Side-chain replacements in a minibinder against a DUF6950 domain-containing protein

The target was a DUF6950 domain-containing protein from Alphaproteobacteria.

Target sequence: MSLTAKEVRERGDRLRALAEELKGKPCEWGVDDCSMLPARWVSEITGKAFDWPDYSSKEEAVEQIEAWGGLINIWNHVAAKIGIKVRVGVPEIGDVGIIQTVQGPVGGIFLPGQVIMRRAEMGVRIHGVPSSTVRRVEGEVREIPLLLRVWQV

Starting binder sequence: MRRLRSVTVRDASGRRFRVPYWEDLDDPRPSVTGMIEGGDDDMIEIRVRPGETVAETARRLIERLAR

Co-folded model of the target and the binder:
């Protein structure tokens, strides 16, 4: 089921307000970091409690990710519990997903045009996300995936 | 409004790479993108020069990353 023009506009307004709320605000691990921000958004849109395992530091988050075998595995578990499905195809406004960065996979909320809004140390970062790109990896240039997983919200 | 496209190019050793680029309806010269460590963004955009093709610009990006 596709979003109406009104729904697209309403999501755009809410995401703009969220970005403004976070402007100038330092990232708090376990509260509004790159996993908790999209989790909060999903809860707001779906009305369902997002049962993410607690953590209160970067170190705890890393340990949790390792224990689960990767960030995607945690997201798959939580998404399945609330009934949101993996999207096949181009992300739509308000979808959430995981992208590759130089520091590893991170979560975020999609905007139109394959653009993601994700948590930064201060506020949010908004940038385009090709499905793949080129990067130097261990002395070699390689094609790497950037868009790792998308869930339909 | 920007459109995402890709071009496939080969490096000097014959290896193939699919390189993304952005086209902007308001700006007729596209930019190729890649990932580079450092800086606030993790991404770099290199604009196509006058007289250069997107493929030539993509090879230039690959050469830059290889250095």
């Amino acid at each position: 089921m596709s979003l109406t023009a009104k729904e697209v506009r309403e999501r755009g307004d809410r995401l703009r307000a969220l970005a403004e709320e976070l402007k100038g605000k330092p990232c708090e691990w376990g509260v509004d970091d790159c996993s908790m921000l999209p989790a909060r958004w999903v809860s707001e849109i779906t009305g369902k409690a997002f049962d993410w395992p607690d953590y209160s530091s970067k170190e705890e988050a890393v340990e949790q990710i390792e224990a689960w075998g990767g960030l995607i595995n945690i997201w798959n578990h939580v998404a399945a519990k609330i009934g949101i499905k993996v999207r096949v195809g181009v992300p739509e406004i308000g979808d959430v997903g995981i992208i590759q960065t130089v520091q590893g996979p991170v979560g975020g909320i999609f905007l139109p045009g394959q653009v993601i809004m994700r948590r930064a140390e201060m506020g949010v970062r908004i940038h385009g996300v090709p499905s793949s790109t080129v990067r130097r990896v261990e002395g070699e240039v390689r094609e790497i995936p950037l868009l790792l997983r998308v869930w339909q919200v | 409004m920007r459109r995402l496209r890709s071009v496939t190019v080969r490096d000097a050793s014959g290896r193939r790479f699919r390189v993304p680029y952005w086209e902007d309806l308001d700006d007729p010269r596209p930019s190729v993108t890649g990932m580079i460590e450092g800086g606030d963004d993790d991404m770099i955009e290199i604009r196509v020069r006058p007289g250069e093709t997107v493929a030539e610009t993509a090879r230039r990006l690959i050469e830059r990353l290889a250095r």

All structures and binding outcomes described here were predicted by computation, and none was measured.

Round 1. The starting binder, as the first template, received P20->T in its second strand and L65->V in its helix. P20 had rested against target P130 and T133, and L65 against target V134 and V141. Introduced together, the replacements gave a predicted affinity that was severely compromised, and they were discarded. No reliable binding geometry emerged. The shorter valine may have fallen short of the target valines, but its effect could not be separated from the loss of the proline.

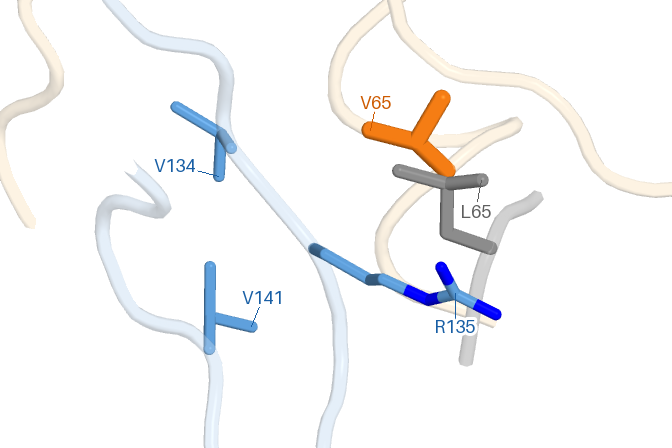
Binder L65->V is shown with target V134, R135 and V141, with the old side chain in gray, the new one in orange and target residues in blue. The close-ups each come from a single predicted structure, whose polar contacts are dashed; only those that persist from model to model count as bonds in the text.

Round 2. F17->G in the second strand was combined with L65->K. Binder F17 had lain against target V134, V141 and R142, sharing the valines with L65. Under these replacements, the computed affinity fell steeply, and the template was retained. The variant could not be placed with confidence. Removing an aromatic ring and bringing in a charge could each have spoiled the covering of this nonpolar patch.

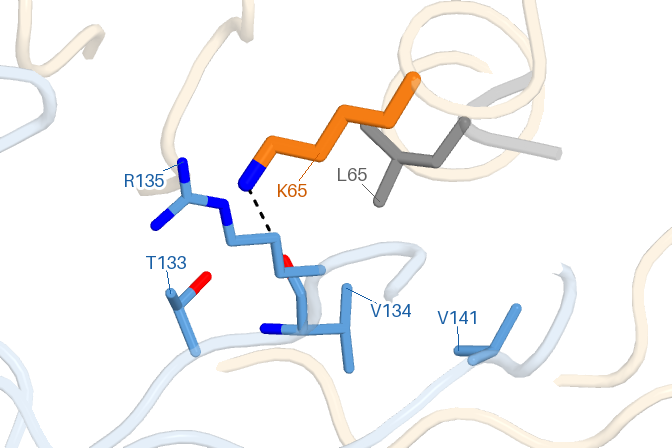
Binder L65->K is shown with target T133, V134, R135 and V141.

Round 3. D41->T altered a loop residue that had formed a salt bridge with target R125, and L61->R altered a helix residue that had touched target V134. According to the prediction, the pair made the binder far worse at holding the target, and it was dropped. The new contacts were uncertain. The lost ion pair, a charged group beside V134, or both may have been responsible.

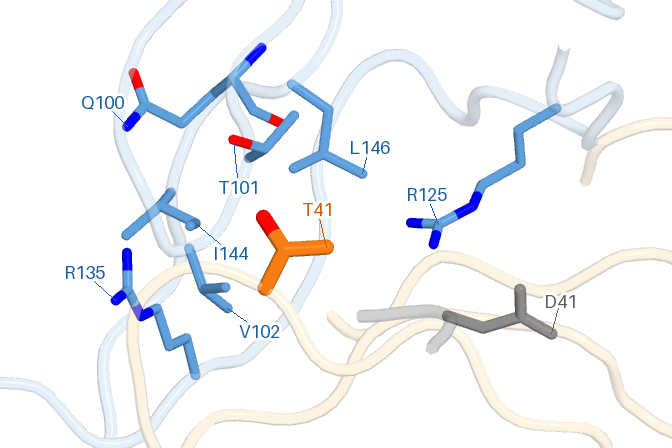
Binder D41->T, overlaid on the earlier design's pose, is shown with target Q100, T101, V102, R125, R135, I144 and L146.

Round 4. R18->Y in the second strand was paired with M35->L in a loop. The backbone of R18 had hydrogen-bonded to target E143, while M35 had contacted target T101, V102, R135 and I144 and shared a backbone hydrogen bond with V134. The replacements gave a greatly reduced predicted affinity and were not kept. Without a dependable model of the complex, the loss could not be assigned to either the missing charge or the branched leucine.

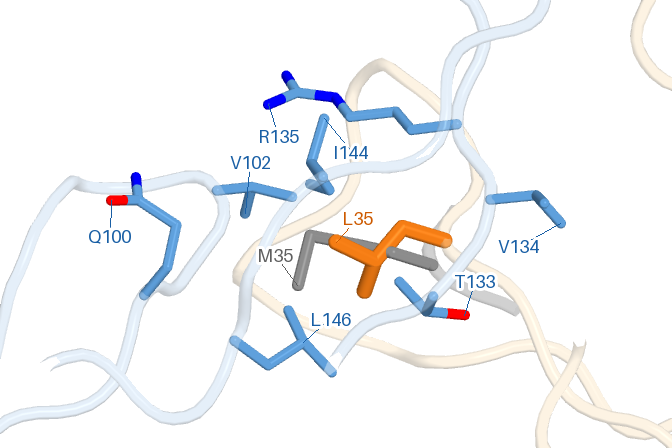
Binder M35->L is shown with target Q100, V102, T133, V134, R135, I144 and L146.

Round 5. F17->W enlarged the binder ring that had sat against target V134, V141 and R142. Under this replacement, the modelled affinity moved downward, and phenylalanine was retained. The bound arrangement was unresolved. Aromatic character alone was apparently insufficient, perhaps because the indole was too bulky for the site.

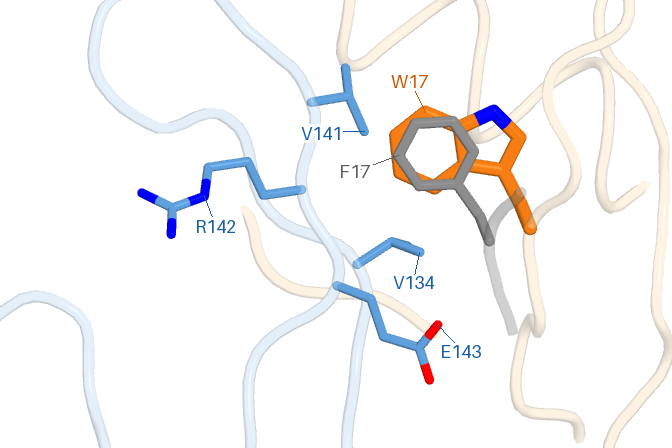
Binder F17->W is shown with target V134, V141, R142 and E143.

Round 6. I62->K changed a helix residue that had only grazed target V141. The binder was predicted to hold the target less well, and the template stood. No trustworthy pose was obtained, and so faint an original contact explained little. Lysine may have brought charge too near the nonpolar patch or disturbed the packing of the helix within the binder.

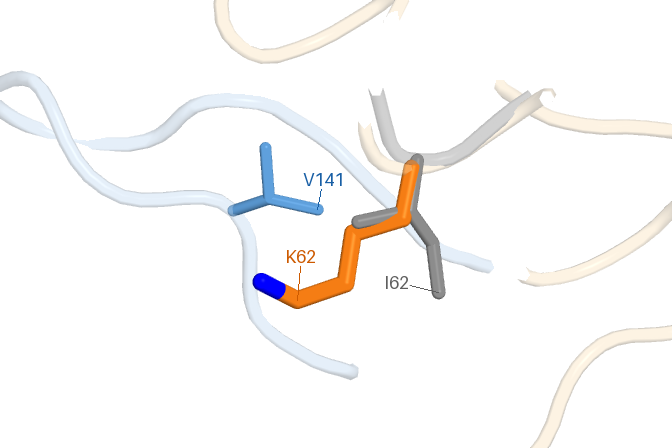
Binder I62->K is shown with target V141.

Round 7. G34->T and I36->V were made in the loop after the third strand. G34 had lightly touched target T133 and V134, and I36 had brushed target V102. Together they gave an improved predicted affinity, and the variant became the template. T34 hydrogen-bonded to the backbone of target V134, while V36 remained in marginal contact with V102. Elsewhere, binder L4 reached target Q114 and binder R15 bonded to the backbone of target V141, although binder M35 lost its backbone bond to V134. Threonine may have helped by supplying a hydroxyl and stiffening the loop, but neither replacement was tested alone.

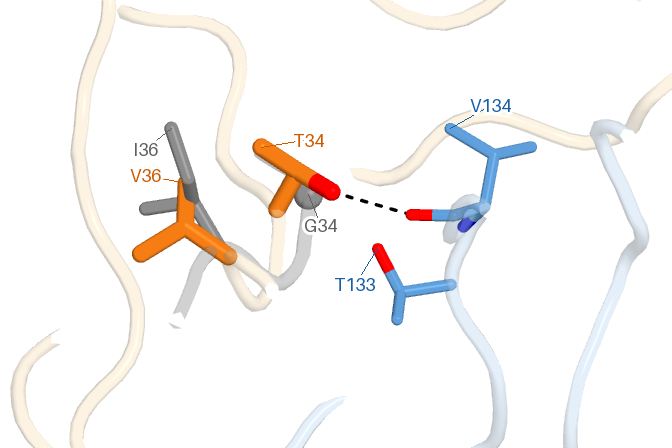
Binder G34->T and I36->V are shown with target T133 and V134.

Round 8. L4->F was made near the binder's N terminus, where leucine had touched target Q114 and P130. Under this replacement, the predicted affinity hardly moved, and the template kept leucine. F4 lay along target G128, V129 and P130, and binder I62 gained contact with target V134. The ring appeared to exchange one surface for another of similar worth.

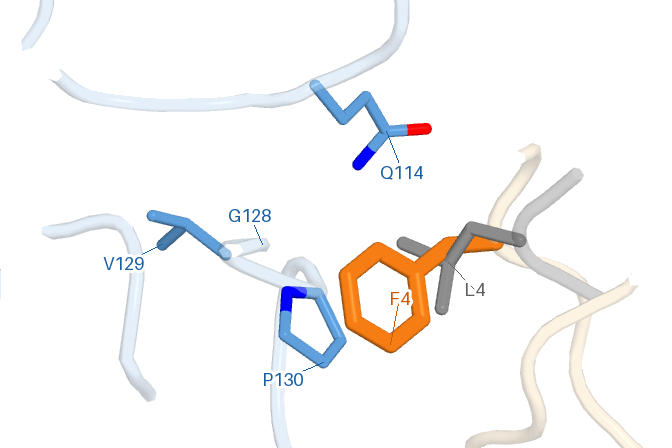
Binder L4->F is shown with target Q114, G128, V129 and P130.

Round 9. V19->F enlarged a second-strand residue that had leaned on target V134. According to the prediction, it made the binder worse at holding the target, and it was rejected. F19 still met V134 and found no new partner, so the contacts did not explain the decline. The ring may have crowded a space suited to valine.

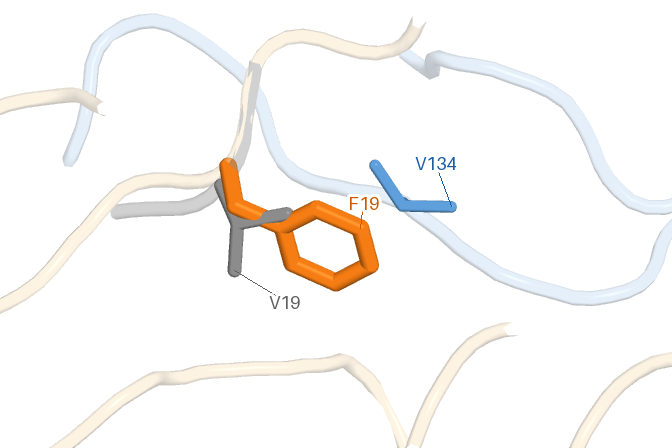
Binder V19->F is shown with target V134.

Round 10. D41->L removed the loop carboxylate that had paired with target R125. Introduced into the binder, it left the computed affinity essentially conserved and was not adopted. L41 made only glancing contact with R125, and binder D42 settled against target T101. The salt bridge was probably worth little, as is common for exposed ion pairs. This cast suspicion on L61->R in round 3, although both the template and the residue at position 41 differed there.

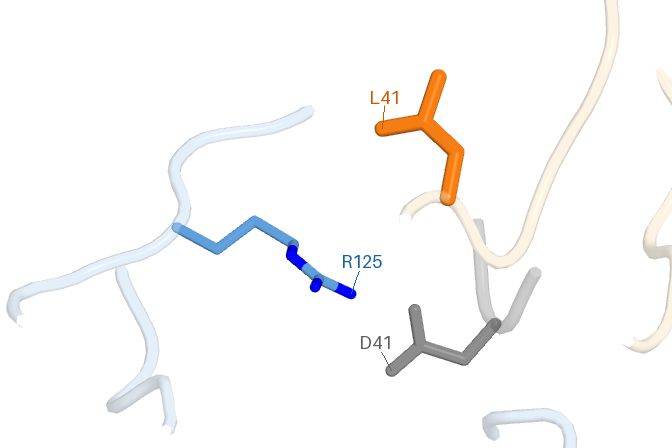
Binder D41->L is shown with target R125, with the old binder superposed on the new pose.

Round 11. F17->S put a small polar residue where the binder's ring had covered target V134, V141 and R142. The expected affinity dropped sharply, and the template was unchanged. The complex could not be modelled reliably. Serine presumably offered too little nonpolar surface to shield the target valines from water.

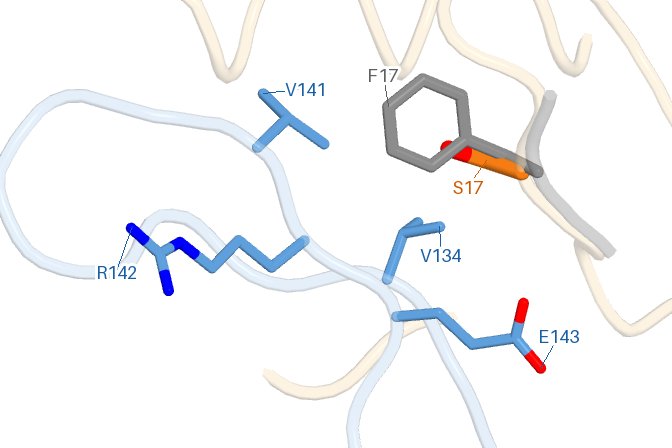
Binder F17->S is shown with target V134, V141, R142 and E143.

Round 12. E37->P replaced a loop glutamate that, in this template, had scarcely reached target R135. In the prediction, the binder became far better at holding the target, and this variant was the next template. The binder shifted, with P37 nestling against target H127 and L146 and forming a backbone-to-backbone hydrogen bond with target V102. Binder F17 extended to target E143, and the backbones of binder R18 and T34 bonded to target S132 and T133, respectively. Binder L4 left target Q114, binder W22 left target G128, and T34 gave up its bond to V134. Proline restricts backbone rotation, and it probably held the loop in a shape that presented both its ring and its carbonyl to the target.

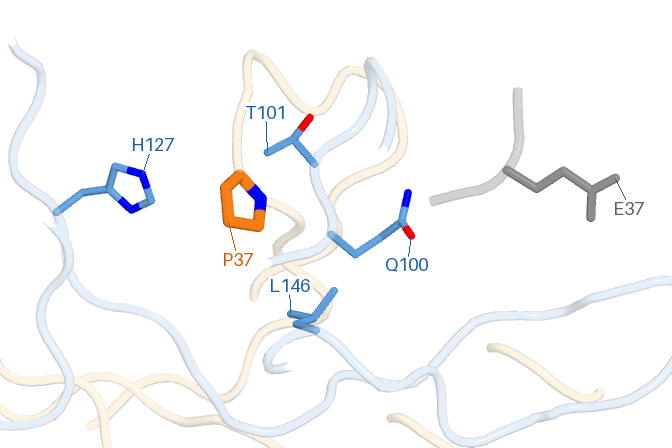
Binder E37->P is shown with target Q100, T101, H127 and L146, with the old binder superposed on the new pose.

Round 13. P37->Y exchanged the proline that had bonded to target V102 and touched H127 and L146. It gave a heavily compromised predicted affinity, so proline stayed. Y37 contacted target T101 and L146 but lacked the backbone bond. Binder T34 also lost its backbone bond to target R135, and binder V36 parted from target T101 and L146. These losses suggested that the neighbouring loop residues had depended on proline for their positions.

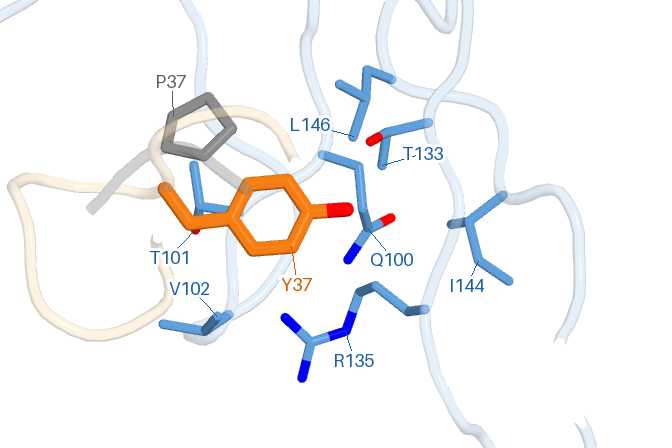
Binder P37->Y is shown with target Q100, T101, V102, T133, R135, I144 and L146.

Round 14. P37->L placed an open aliphatic chain at the same site, beside target V102, H127 and L146. Under this replacement, the modelled affinity moved far downward, and the template was kept. L37 preserved the proline's contacts, including the backbone bond, and also touched target T101. However, binder T34 again lost target R135, binder V36 lost target L146, and binder F17 lost target E143. Hydrophobicity and the hydrogen bond thus seemed insufficient without proline's constraint on the loop.

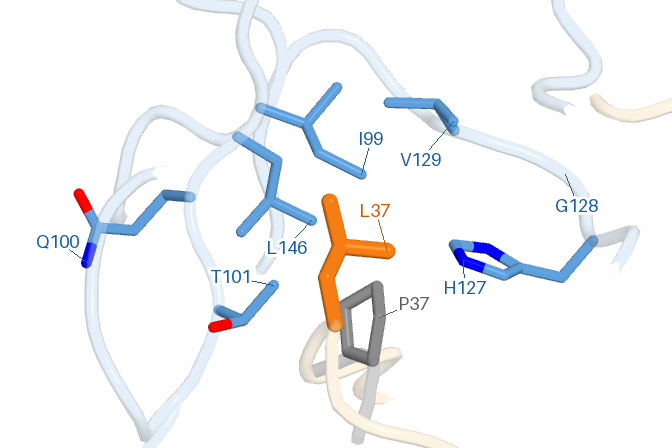
Binder P37->L is shown with target I99, Q100, T101, H127, G128, V129 and L146.

Round 15. F17->V shortened the strand residue that had spanned target V134, V141, R142 and E143. According to the prediction, it left the binder much less able to hold the target, and it was set aside. No credible bound structure was found. Since valine, serine and tryptophan had each fared worse as single replacements, the site appeared to require the size and flat shape of phenylalanine.

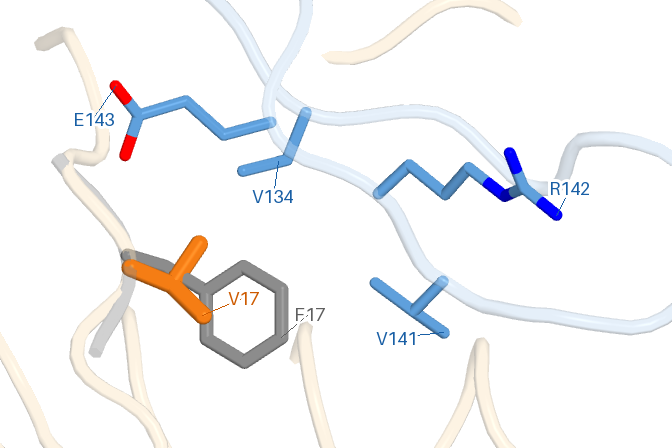
Binder F17->V, overlaid on the earlier design's pose, is shown with target V134, V141, R142 and E143.

Round 16. R18->E was combined with P37->V. R18 had formed a salt bridge with target E143 and backbone hydrogen bonds to S132 and E143, while P37 had engaged target V102, H127 and L146. The pair gave a much lower computed affinity and was discarded. E18 kept the backbone bond to E143 but brought like charges together. V37 kept the bond to V102 and touched target T101 and H127, yet binder T34 lost its bonds to target T133 and R135. Charge repulsion and a looser loop were both plausible causes, and their shares were unknown.

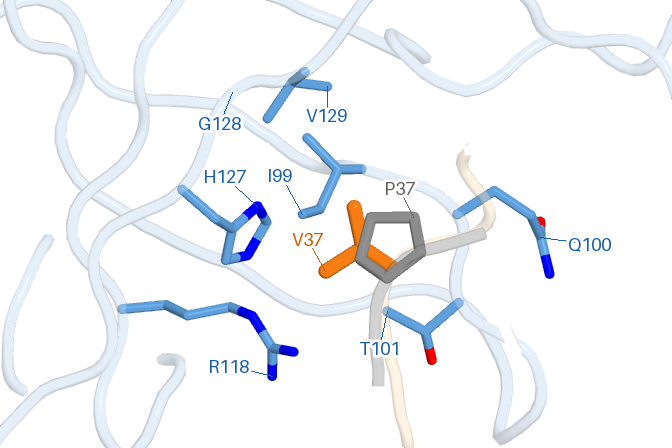
Binder P37->V is shown with target I99, Q100, T101, R118, H127, G128 and V129.

Round 17. P20->Q changed the second-strand proline that had rested on target P130 and T133. The predicted affinity declined, and the replacement was not carried forward. Q20 hydrogen-bonded to target S131, including its backbone, and the binder moved. Binder W22 gained contacts with target G113, G128 and V129, but binder L4 lost target P130 and binder F17 lost target R142 and E143. The new interactions apparently did not repay the packing they displaced.

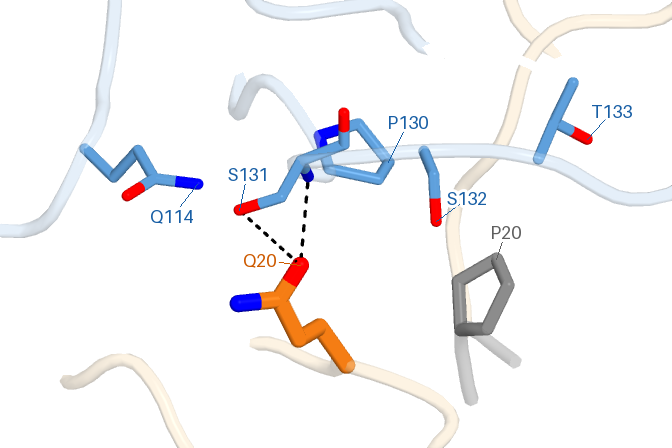
Binder P20->Q is shown with target Q114, P130, S131, S132 and T133.

Round 18. L4->F was made again, now on the template containing P37, where leucine had touched target G128 and P130. The binder was predicted to be better at holding the target, and the variant became the template. F4 kept the same partners, while binder F17 lost target E143, binder R18 its bond to target S132, and binder V19 its contact with target V134. These changes did not account for the gain. The pose adopted in round 12 may have let the ring lie more closely on the glycine and proline than it could in round 8, when it was neutral.

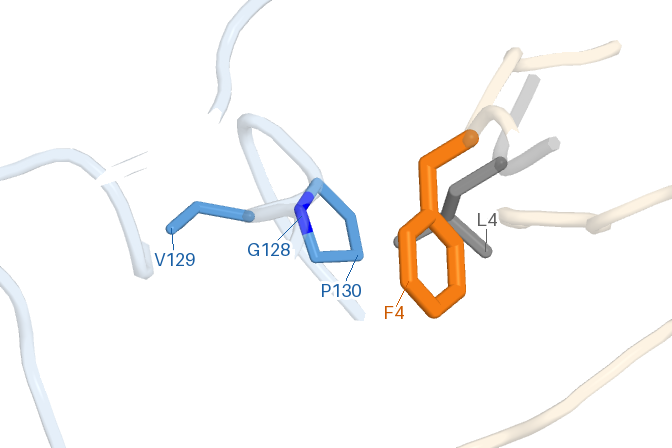
Binder L4->F is shown with target G128, V129 and P130.

Round 19. M35->Y replaced a loop methionine that by this stage lay against target P130. Introduced into the binder, it improved the predicted affinity and was kept. Y35 also rested on P130, and its backbone hydrogen-bonded to target T133. Binder R18 regained its bond to target S132, binder V19 returned to target V134, and binder P20 reached S132, while binder D40 left target V102. The broader, stiffer side chain may have seated both the loop and the second strand more snugly.

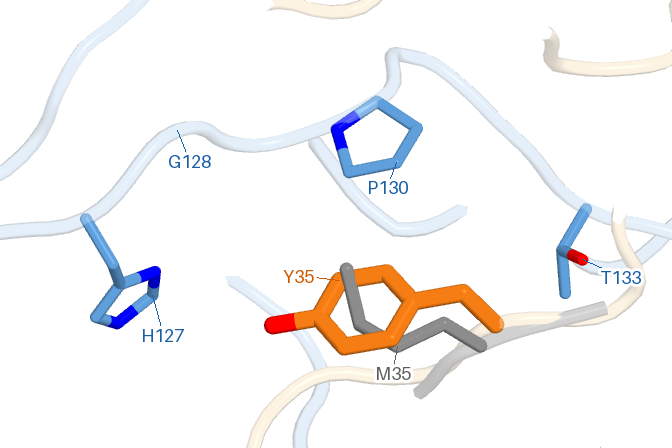
Binder M35->Y is shown with target H127, G128, P130 and T133.

The best design overall came from round 19 and carried L4->F, G34->T, M35->Y, I36->V and E37->P. It was predicted to bind far better than the starting binder, and its interface was modelled with confidence.

Final binder sequence: MRRFRSVTVRDASGRRFRVPYWEDLDDPRPSVTTYVPGGDDDMIEIRVRPGETVAETARRLIERLAR

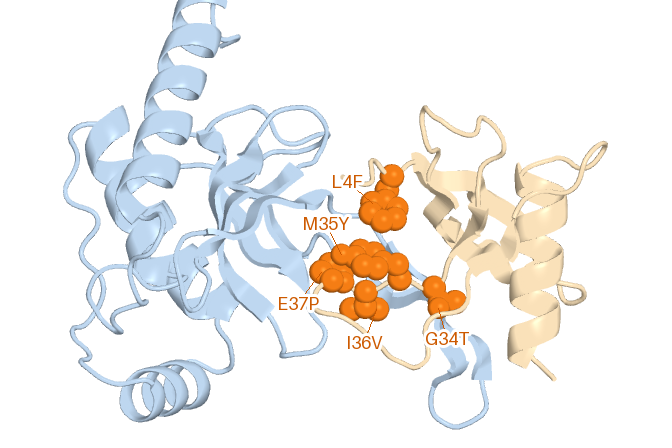
The whole final complex is shown with the target in pale blue, the binder in pale orange and side chains that differ from the start as orange spheres.

The predictions favored a binder that covered target V134 and V141 with nonpolar side chains of fitting size: phenylalanine at binder position 17, a compact valine at 19, and aliphatic residues at 62 and 65. Around target P130, they favored rings at binder positions 4, 20 and 35, although phenylalanine at 4 helped only on the later template. The largest gain came from proline at binder position 37, which lay against target T101, H127 and L146 and bonded to the backbone of V102. The binder pair T34 and V36 was favored in the same loop. In the final model, binder R18 supplied a positive charge opposite target E143, and backbone hydrogen bonds tied the binder's loop to target Q103, T133 and R135 and its C terminus to target R136.

The predictions disfavored shrinking or enlarging binder F17, adding bulk at 19, and replacing the prolines at 20 and 37, even when the new residue made hydrogen bonds of its own. Positive charge on the helix face toward target V134 and V141 was also disfavored, though it was tested alone only at binder position 62. An acid opposite target E143 appeared unfavorable, on the evidence of a paired replacement, whereas the salt bridge to target R125 appeared dispensable.